Interviewer: A leucine on a target loop lies against aromatic side chains from both contacting helices of a 94-residue minibinder. The target is 2,3-diphosphoglycerate-dependent phosphoglycerate mutase from Gammaproteobacteria.

Its sequence is MNLWLLRHGEAEFRITTDAARNLTEDGEQEVLTTAQKLQNRPIDIILHSPYKRAIQTAMLVCRAIGYKGKIEEVDWITPEDNAQLVIKKLDNYQGKNILIVSHQPLLGILAALLTEGSPQFPLSLSTAELIHLEGEAICLAGMQVAK

The binder starts as DDEFEFYKHQFEKLIKLYRKLIEKYKELKESEEGGSEKGKEEKERIKRRLRRYRRALKFWLRRLKRYARNEEEEEVLEKQEEELEELEKEEIDD

Here is the predicted structure of the unmutated complex.
Amino acid sequence: MNLWLLRHGEAEFRITTDAARNLTEDGEQEVLTTAQKLQNRPIDIILHSPYKRAIQTAMLVCRAIGYKGKIEEVDWITPEDNAQLVIKKLDNYQGKNILIVSHQPLLGILAALLTEGSPQFPLSLSTAELIHLEGEAICLAGMQVAK
Amino acid sequence: DDEFEFYKHQFEKLIKLYRKLIEKYKELKESEEGGSEKGKEEKERIKRRLRRYRRALKFWLRRLKRYARNEEEEEVLEKQEEELEELEKEEIDD
Repeated sequence: MNLWLLRHGEAEFRITTDAARNLTEDGEQEVLTTAQKLQNRPIDIILHSPYKRAIQTAMLVCRAIGYKGKIEEVDWITPEDNAQLVIKKLDNYQGKNILIVSHQPLLGILAALLTEGSPQFPLSLSTAELIHLEGEAICLAGMQVAK
Repeated sequence: DDEFEFYKHQFEKLIKLYRKLIEKYKELKESEEGGSEKGKEEKERIKRRLRRYRRALKFWLRRLKRYARNEEEEEVLEKQEEELEELEKEEIDD
């Protein structure tokens, strides 16, 4: 199974709340460039955070690659959410190819847990950076970075 | 909520992957494809994953033994440890 972890594109500085920050024009372009890596990939479902920049990132990807599959907004992949809880929630999606559109520091910790089994060395992701994990199941240390 | 149950569940998933990967490695070792350049590279990738799985499983068993709160949890860990030891023997013995 495949798990793609996508950090949202570059966002504007906060004017009202953090959750309401929009992508910048450069952030939109970053996402469109990254989306090319997802062209023709067998994505079964897209999960995105309720933060506006993640919503916008997910929608840009959908338009860029013509994705017409299932999309869910979920409230357990915001920046400060617990990566262990994310792994537990992903049990409902075992066997599916999943794109997660989310944030740092969550994504870096999640990737470290799935590939190394420990949160000690979280991966660093730039805005609009995509990490592709593969494995037979989503579990601690059970996945590896795909080539 | 329960850290013991979370890691017990993760162990159950990873031990299944470990067993399947041992089987895949044995099949590749005995096949004609396993002697090719691509087959040798695949065997090395599988060996690295086997080592990673084994280390993670052992690490979690040690941590869980520290956190076992009752006889039921201790019994679960004993069964998990036996399963891991059995699989490690299979990995070595070919």

What kind of evidence do we have?

Designer: Every structure here is computed, and every binding outcome is inferred from those models, with nothing measured.

Interviewer: The first round changes binder lysine 13 to leucine. On the target, the lysine forms a salt bridge with Asp91, hydrogen-bonds to the Ile138 backbone and rests against Cys139. What does this do to affinity?

Designer: It raises predicted affinity, so Leu13 joins the parent sequence, the best design so far. Leucine keeps only the Cys139 contact, while binder His9 now nestles against target Asp91. Nonpolar cover for the cysteine may be worth more than the lost polar bonds.

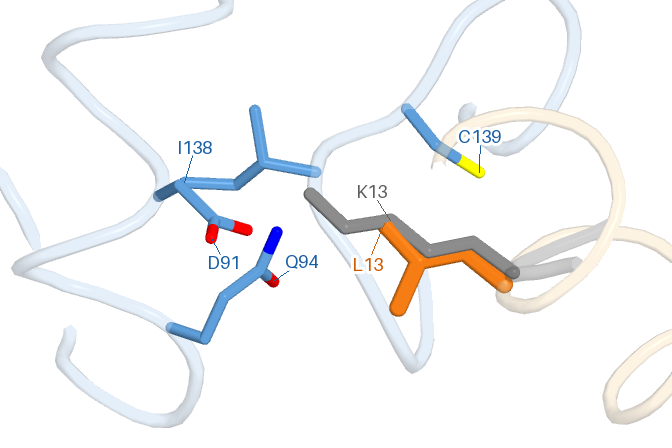
Lysine 13 to leucine, with the old side chain gray, the new one orange, and target Asp91, Gln94, Ile138 and Cys139 blue. Here and below, any dashes link polar atoms that lie close in one sampled model; the text goes by what most predictions agree on, which may be fewer bonds.

Interviewer: Binder Arg49 leans on target Gln144. Is arginine 49 to alanine an upgrade?

Designer: No, a large predicted downgrade, so arginine stays. Alanine makes no lasting target contact, and binder Arg52 loses its hydrogen bond to the target's Met143 backbone. The long side chain may brace this patch.

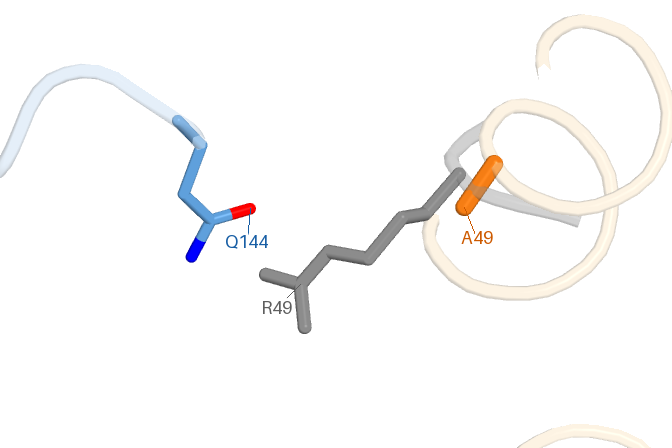
Arginine 49 to alanine, beside target Gln144.

Interviewer: Binder Asp2, in a loop, has no stable target contact. Tell me whether aspartate 2 to phenylalanine affects binding.

Designer: It doesn't appear to in the models, and the parent sequence stands. The ring meets target Lys88, but a contact from the chain's tip probably adds little.

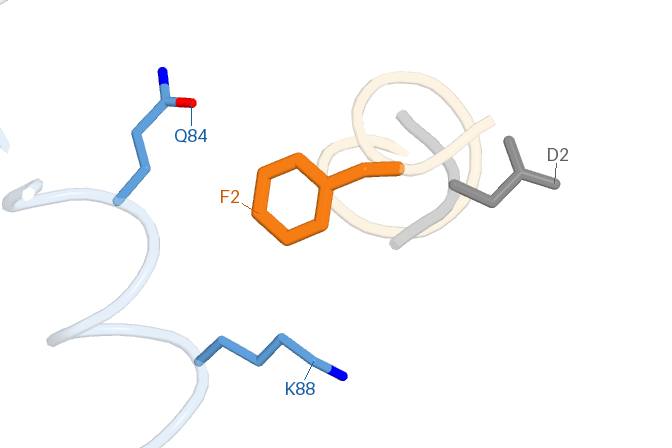
Aspartate 2 to phenylalanine, near target Gln84 and Lys88.

Interviewer: Arg52, on the binder's second helix, hydrogen-bonds to target Gln144 and the backbones of Thr115, Ala141 and Met143. With arginine 52 to lysine, is binding increased, decreased or unchanged?

Designer: Essentially unchanged, by prediction, so arginine remains. Lysine loses Gln144 but keeps the backbone bonds, suggesting that either long, positive donor suits those carbonyl oxygens.

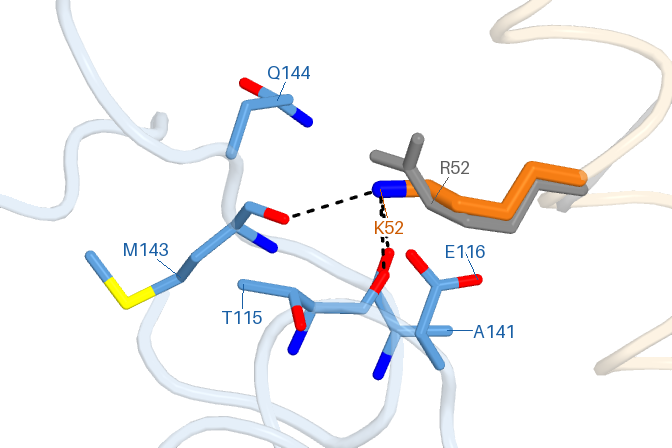
Arginine 52 to lysine, among target Thr115, Glu116, Ala141, Met143 and Gln144.

Interviewer: Back at the binder residue lying against target Gln144, how should arginine 49 to glutamine rank against the parent sequence?

Designer: Below it in predicted binding, so it is dropped. Glutamine only grazes Gln144. Binder Leu17 loses target Ala137, and binder Arg52 loses its bonds to the Ala141 and Met143 backbones. Taken with alanine, this suggests that arginine's reach or charge matters.

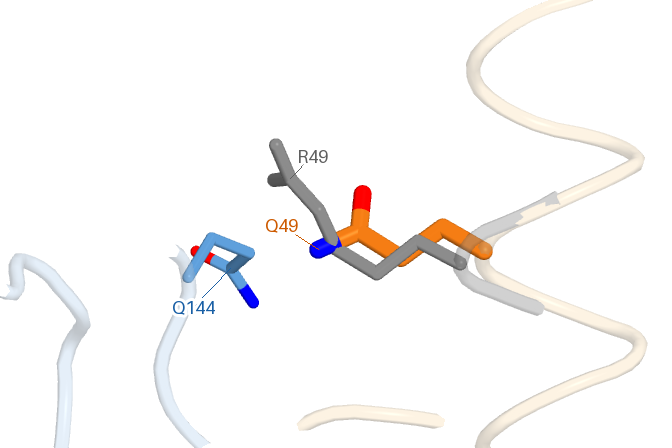
Arginine 49 to glutamine, beside target Gln144.

Interviewer: The binder's first residue has no regular partner on the target. What does aspartate 1 to tyrosine do to affinity?

Designer: It leaves predicted affinity about where it is, and is not kept. Tyrosine just brushes target Gln84, probably too lightly to matter.

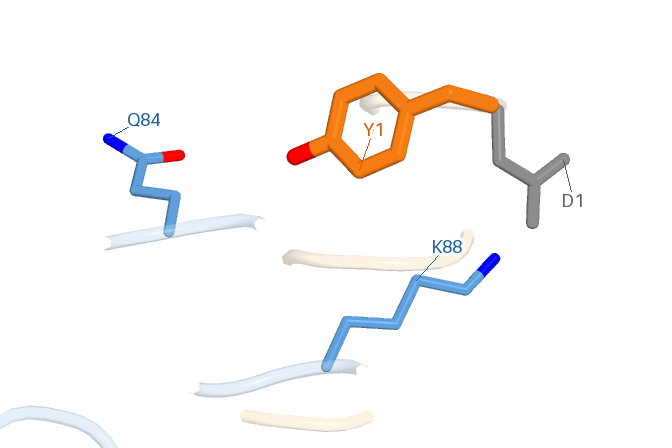
Aspartate 1 to tyrosine, near target Gln84 and Lys88.

Interviewer: Tyr53, on the binder's second helix, skims target Ala141, Gly142 and Gln144. Is tyrosine 53 to lysine an upgrade?

Designer: No, the models show a steep downgrade, so tyrosine stays. Lysine gains a hydrogen bond to the Ala141 backbone, but binder Phe6, Tyr7 and Arg52 lose contacts with target Ile87, Leu140 and Thr115, respectively. The ring may help seat both helices despite its light touch.

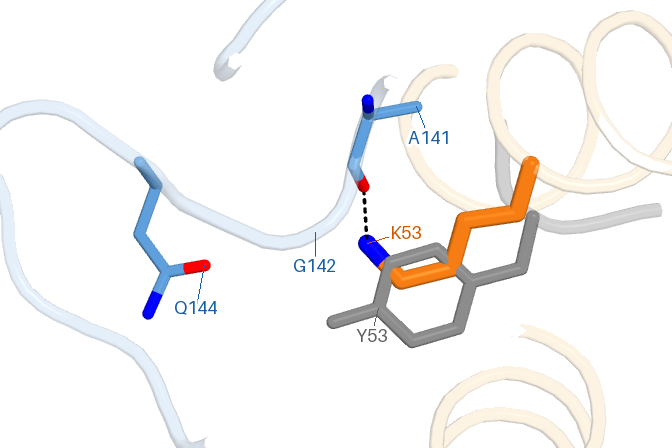
Tyrosine 53 to lysine, facing target Ala141, Gly142 and Gln144.

Interviewer: Lys20, on the binder's first helix, forms a salt bridge with target Glu136. Does lysine 20 to arginine affect binding?

Designer: Not noticeably in the predictions, so lysine remains. Arginine makes the same bridge, and either positive charge seems to serve.

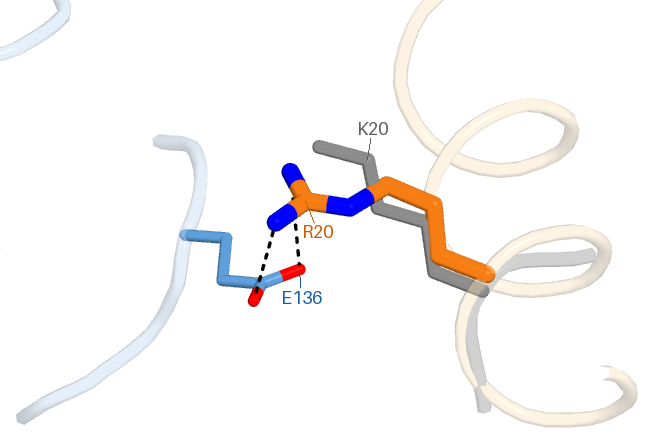
Lysine 20 to arginine, opposite target Glu136.

Interviewer: Phe6, on that same helix, sits against target Gln84, Ile87, Lys88 and Leu140. Classify the effect of phenylalanine 6 to glutamate on binding.

Designer: Sharply decreased, as computed, and the substitution is discarded. The models cannot place this binder reliably, so its contacts are unknown. A charged carboxylate is probably a poor replacement for a ring beside isoleucine and leucine.

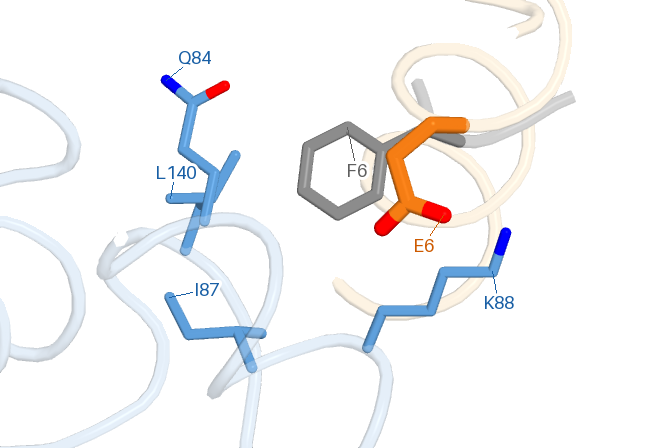
Phenylalanine 6 to glutamate, with target Gln84, Ile87, Lys88 and Leu140.

Interviewer: Trp60, on the binder's second helix, also presses on target Leu140. Where does tryptophan 60 to isoleucine rank against the parent sequence?

Designer: Far above it in predicted binding, so Ile60 is carried forward with Leu13. Isoleucine still meets Leu140, and binder Arg52 now rests against target Glu116. A smaller hydrophobic group may let the helix settle better, though the contacts hardly explain so large a gain.

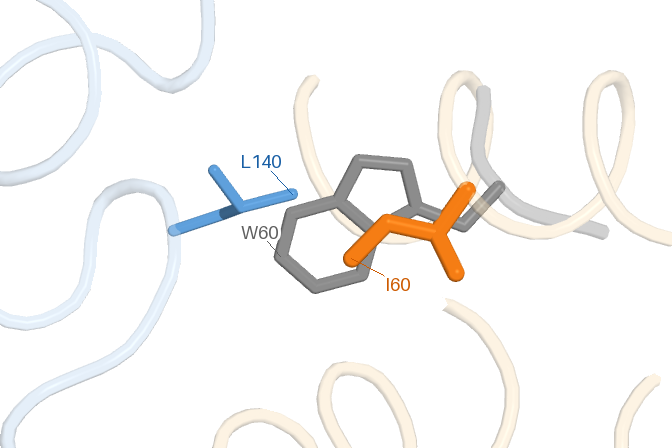
Tryptophan 60 to isoleucine, against target Leu140.

Interviewer: Further along that helix, Arg63 makes no persistent target contact. What does arginine 63 to glutamine do to affinity?

Designer: Modelled affinity holds about level, and arginine is retained. Glutamine finds no partner either, presumably because the position lies outside the interface.

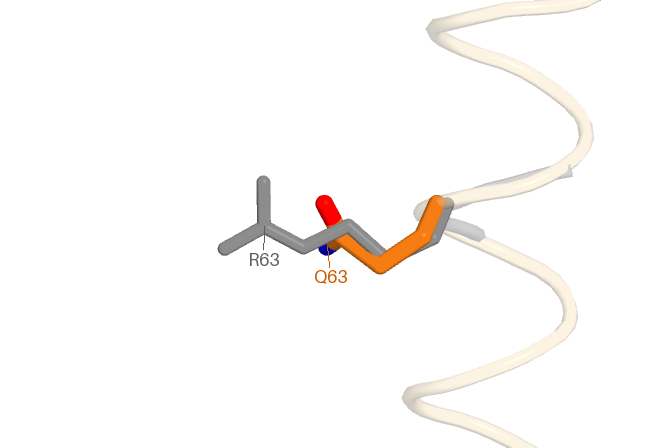
Arginine 63 to glutamine, with no target residue near enough to draw.

Interviewer: Gln10, on the binder's first helix, lies against target Cys139 and Leu140 and hydrogen-bonds to the Leu140 backbone. Is glutamine 10 to leucine an upgrade?

Designer: No, a severe predicted downgrade, so glutamine stays. No dependable bound arrangement emerges. Leucine's side chain cannot hydrogen-bond, so it may leave a target backbone group covered but unpaired.

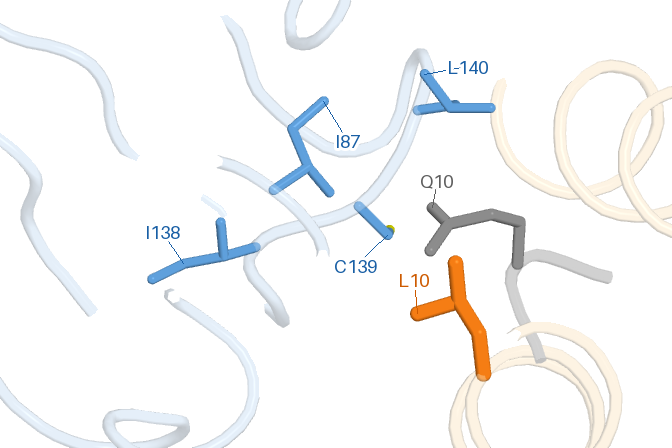
Glutamine 10 to leucine, with target Ile87, Ile138, Cys139 and Leu140.

Interviewer: Lys47, on the binder's second helix, has no consistent target contact. Tell me whether lysine 47 to arginine affects binding.

Designer: It isn't predicted to, and the parent sequence is unaltered. Arginine also stays unengaged and preserves the charge, so little is likely to shift.

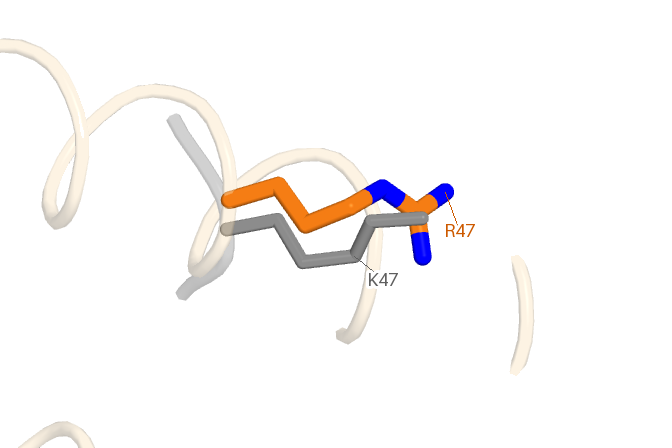
Lysine 47 to arginine, with no target residue within drawing range.

Interviewer: Return to the binder's ring amid target Gln84, Ile87, Lys88 and Leu140. With phenylalanine 6 to serine, is binding increased, decreased or unchanged?

Designer: Greatly decreased in the models, so serine is set aside. It touches only Lys88. Binder Glu3 and Tyr7 lose their hydrogen bonds to Gln84, and Tyr7 leaves Leu140. Binder Tyr53 and Phe59 settle onto target Ala141 and Leu140, respectively, hinting that the binder tips toward its second helix.

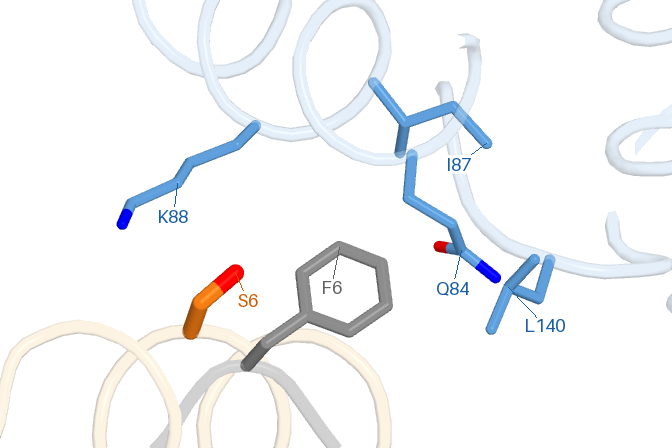
Phenylalanine 6 to serine, with target Gln84, Ile87, Lys88 and Leu140.

Interviewer: In the parent sequence, binder Phe59 only grazes target Gly117. How should phenylalanine 59 to arginine rank?

Designer: About level in predicted binding, so it is not adopted. Arginine hydrogen-bonds to the target's Glu116 backbone, while binder Arg52 loses its bond to target Ala141. The two effects may cancel.

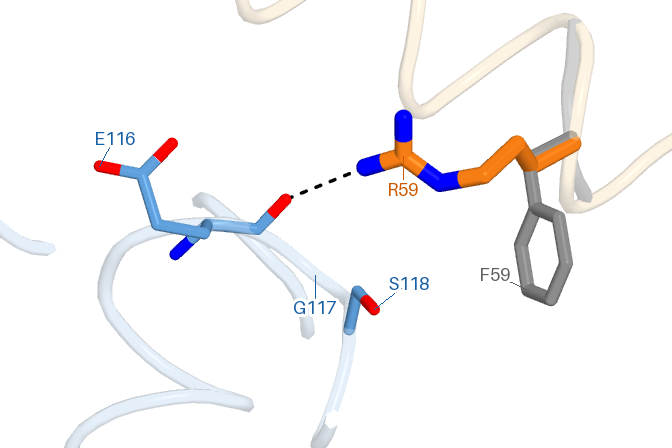
Phenylalanine 59 to arginine, near target Glu116, Gly117 and Ser118.

Interviewer: What does phenylalanine 6 to valine do to affinity, again replacing the ring that meets target Gln84, Ile87, Lys88 and Leu140?

Designer: It greatly reduces predicted affinity, so phenylalanine stays. Valine reaches only Lys88. As with serine, binder Glu3 and Tyr7 release Gln84, and Leu140 loses binder Tyr7 while gaining Phe59. Binder Leu13 also picks up target Ala137. Glutamate, serine and valine together suggest that this position needs the ring's size and shape as well as nonpolar character.

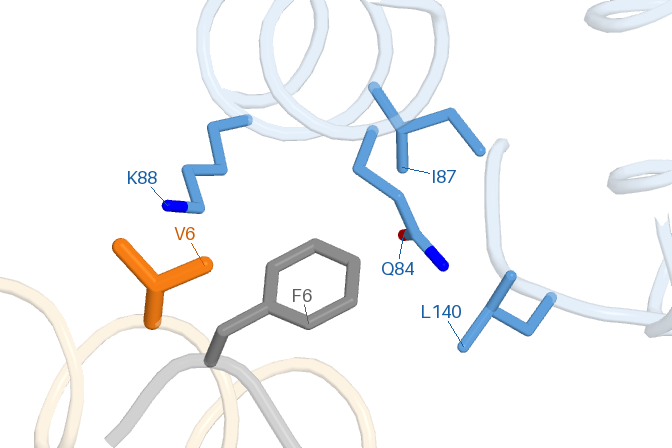
Phenylalanine 6 to valine, with target Gln84, Ile87, Lys88 and Leu140.

Interviewer: Which design comes out best overall?

Designer: The one combining lysine 13 to leucine with tryptophan 60 to isoleucine. Its predicted binding is far better than the starting design's, and its interface is modelled with confidence.

Its sequence is DDEFEFYKHQFELLIKLYRKLIEKYKELKESEEGGSEKGKEEKERIKRRLRRYRRALKFILRRLKRYARNEEEEEVLEKQEEELEELEKEEIDD

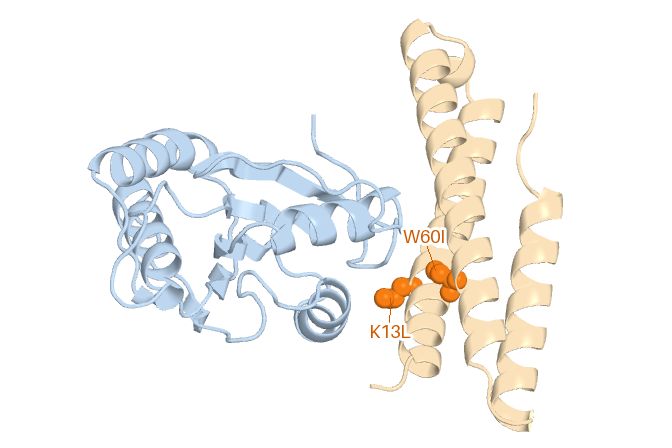
The whole complex, with the target pale blue, the binder pale orange, and binder Leu13 and Ile60 as orange spheres.

Interviewer: What does this target want from a binder?

Designer: The predictions favor surrounding target Leu140 with binder aromatics at 6 and 7, a compact hydrophobic side chain at 60, and a glutamine at 10 that bonds to its backbone. Binder leucines at 13, 14 and 17 cover the neighboring stretch of target loop.

They also favor a long, positive donor at binder position 52 for the target's backbone oxygens, with Arg49 and Tyr53 apparently in support. Among the other polar contacts, binder Glu3 and Tyr7 bond to target Gln84, and binder His9 to target Asp91. Positive charges at binder positions 20 and 55 pair with target Glu136 and Glu116.

The models argue against shrinking or charging Phe6, removing the amide of Gln10, shortening Arg49 or trading Tyr53 for lysine. The substitutions tried at binder positions 1, 2, 47, 59 and 63 offer no clear predicted gain.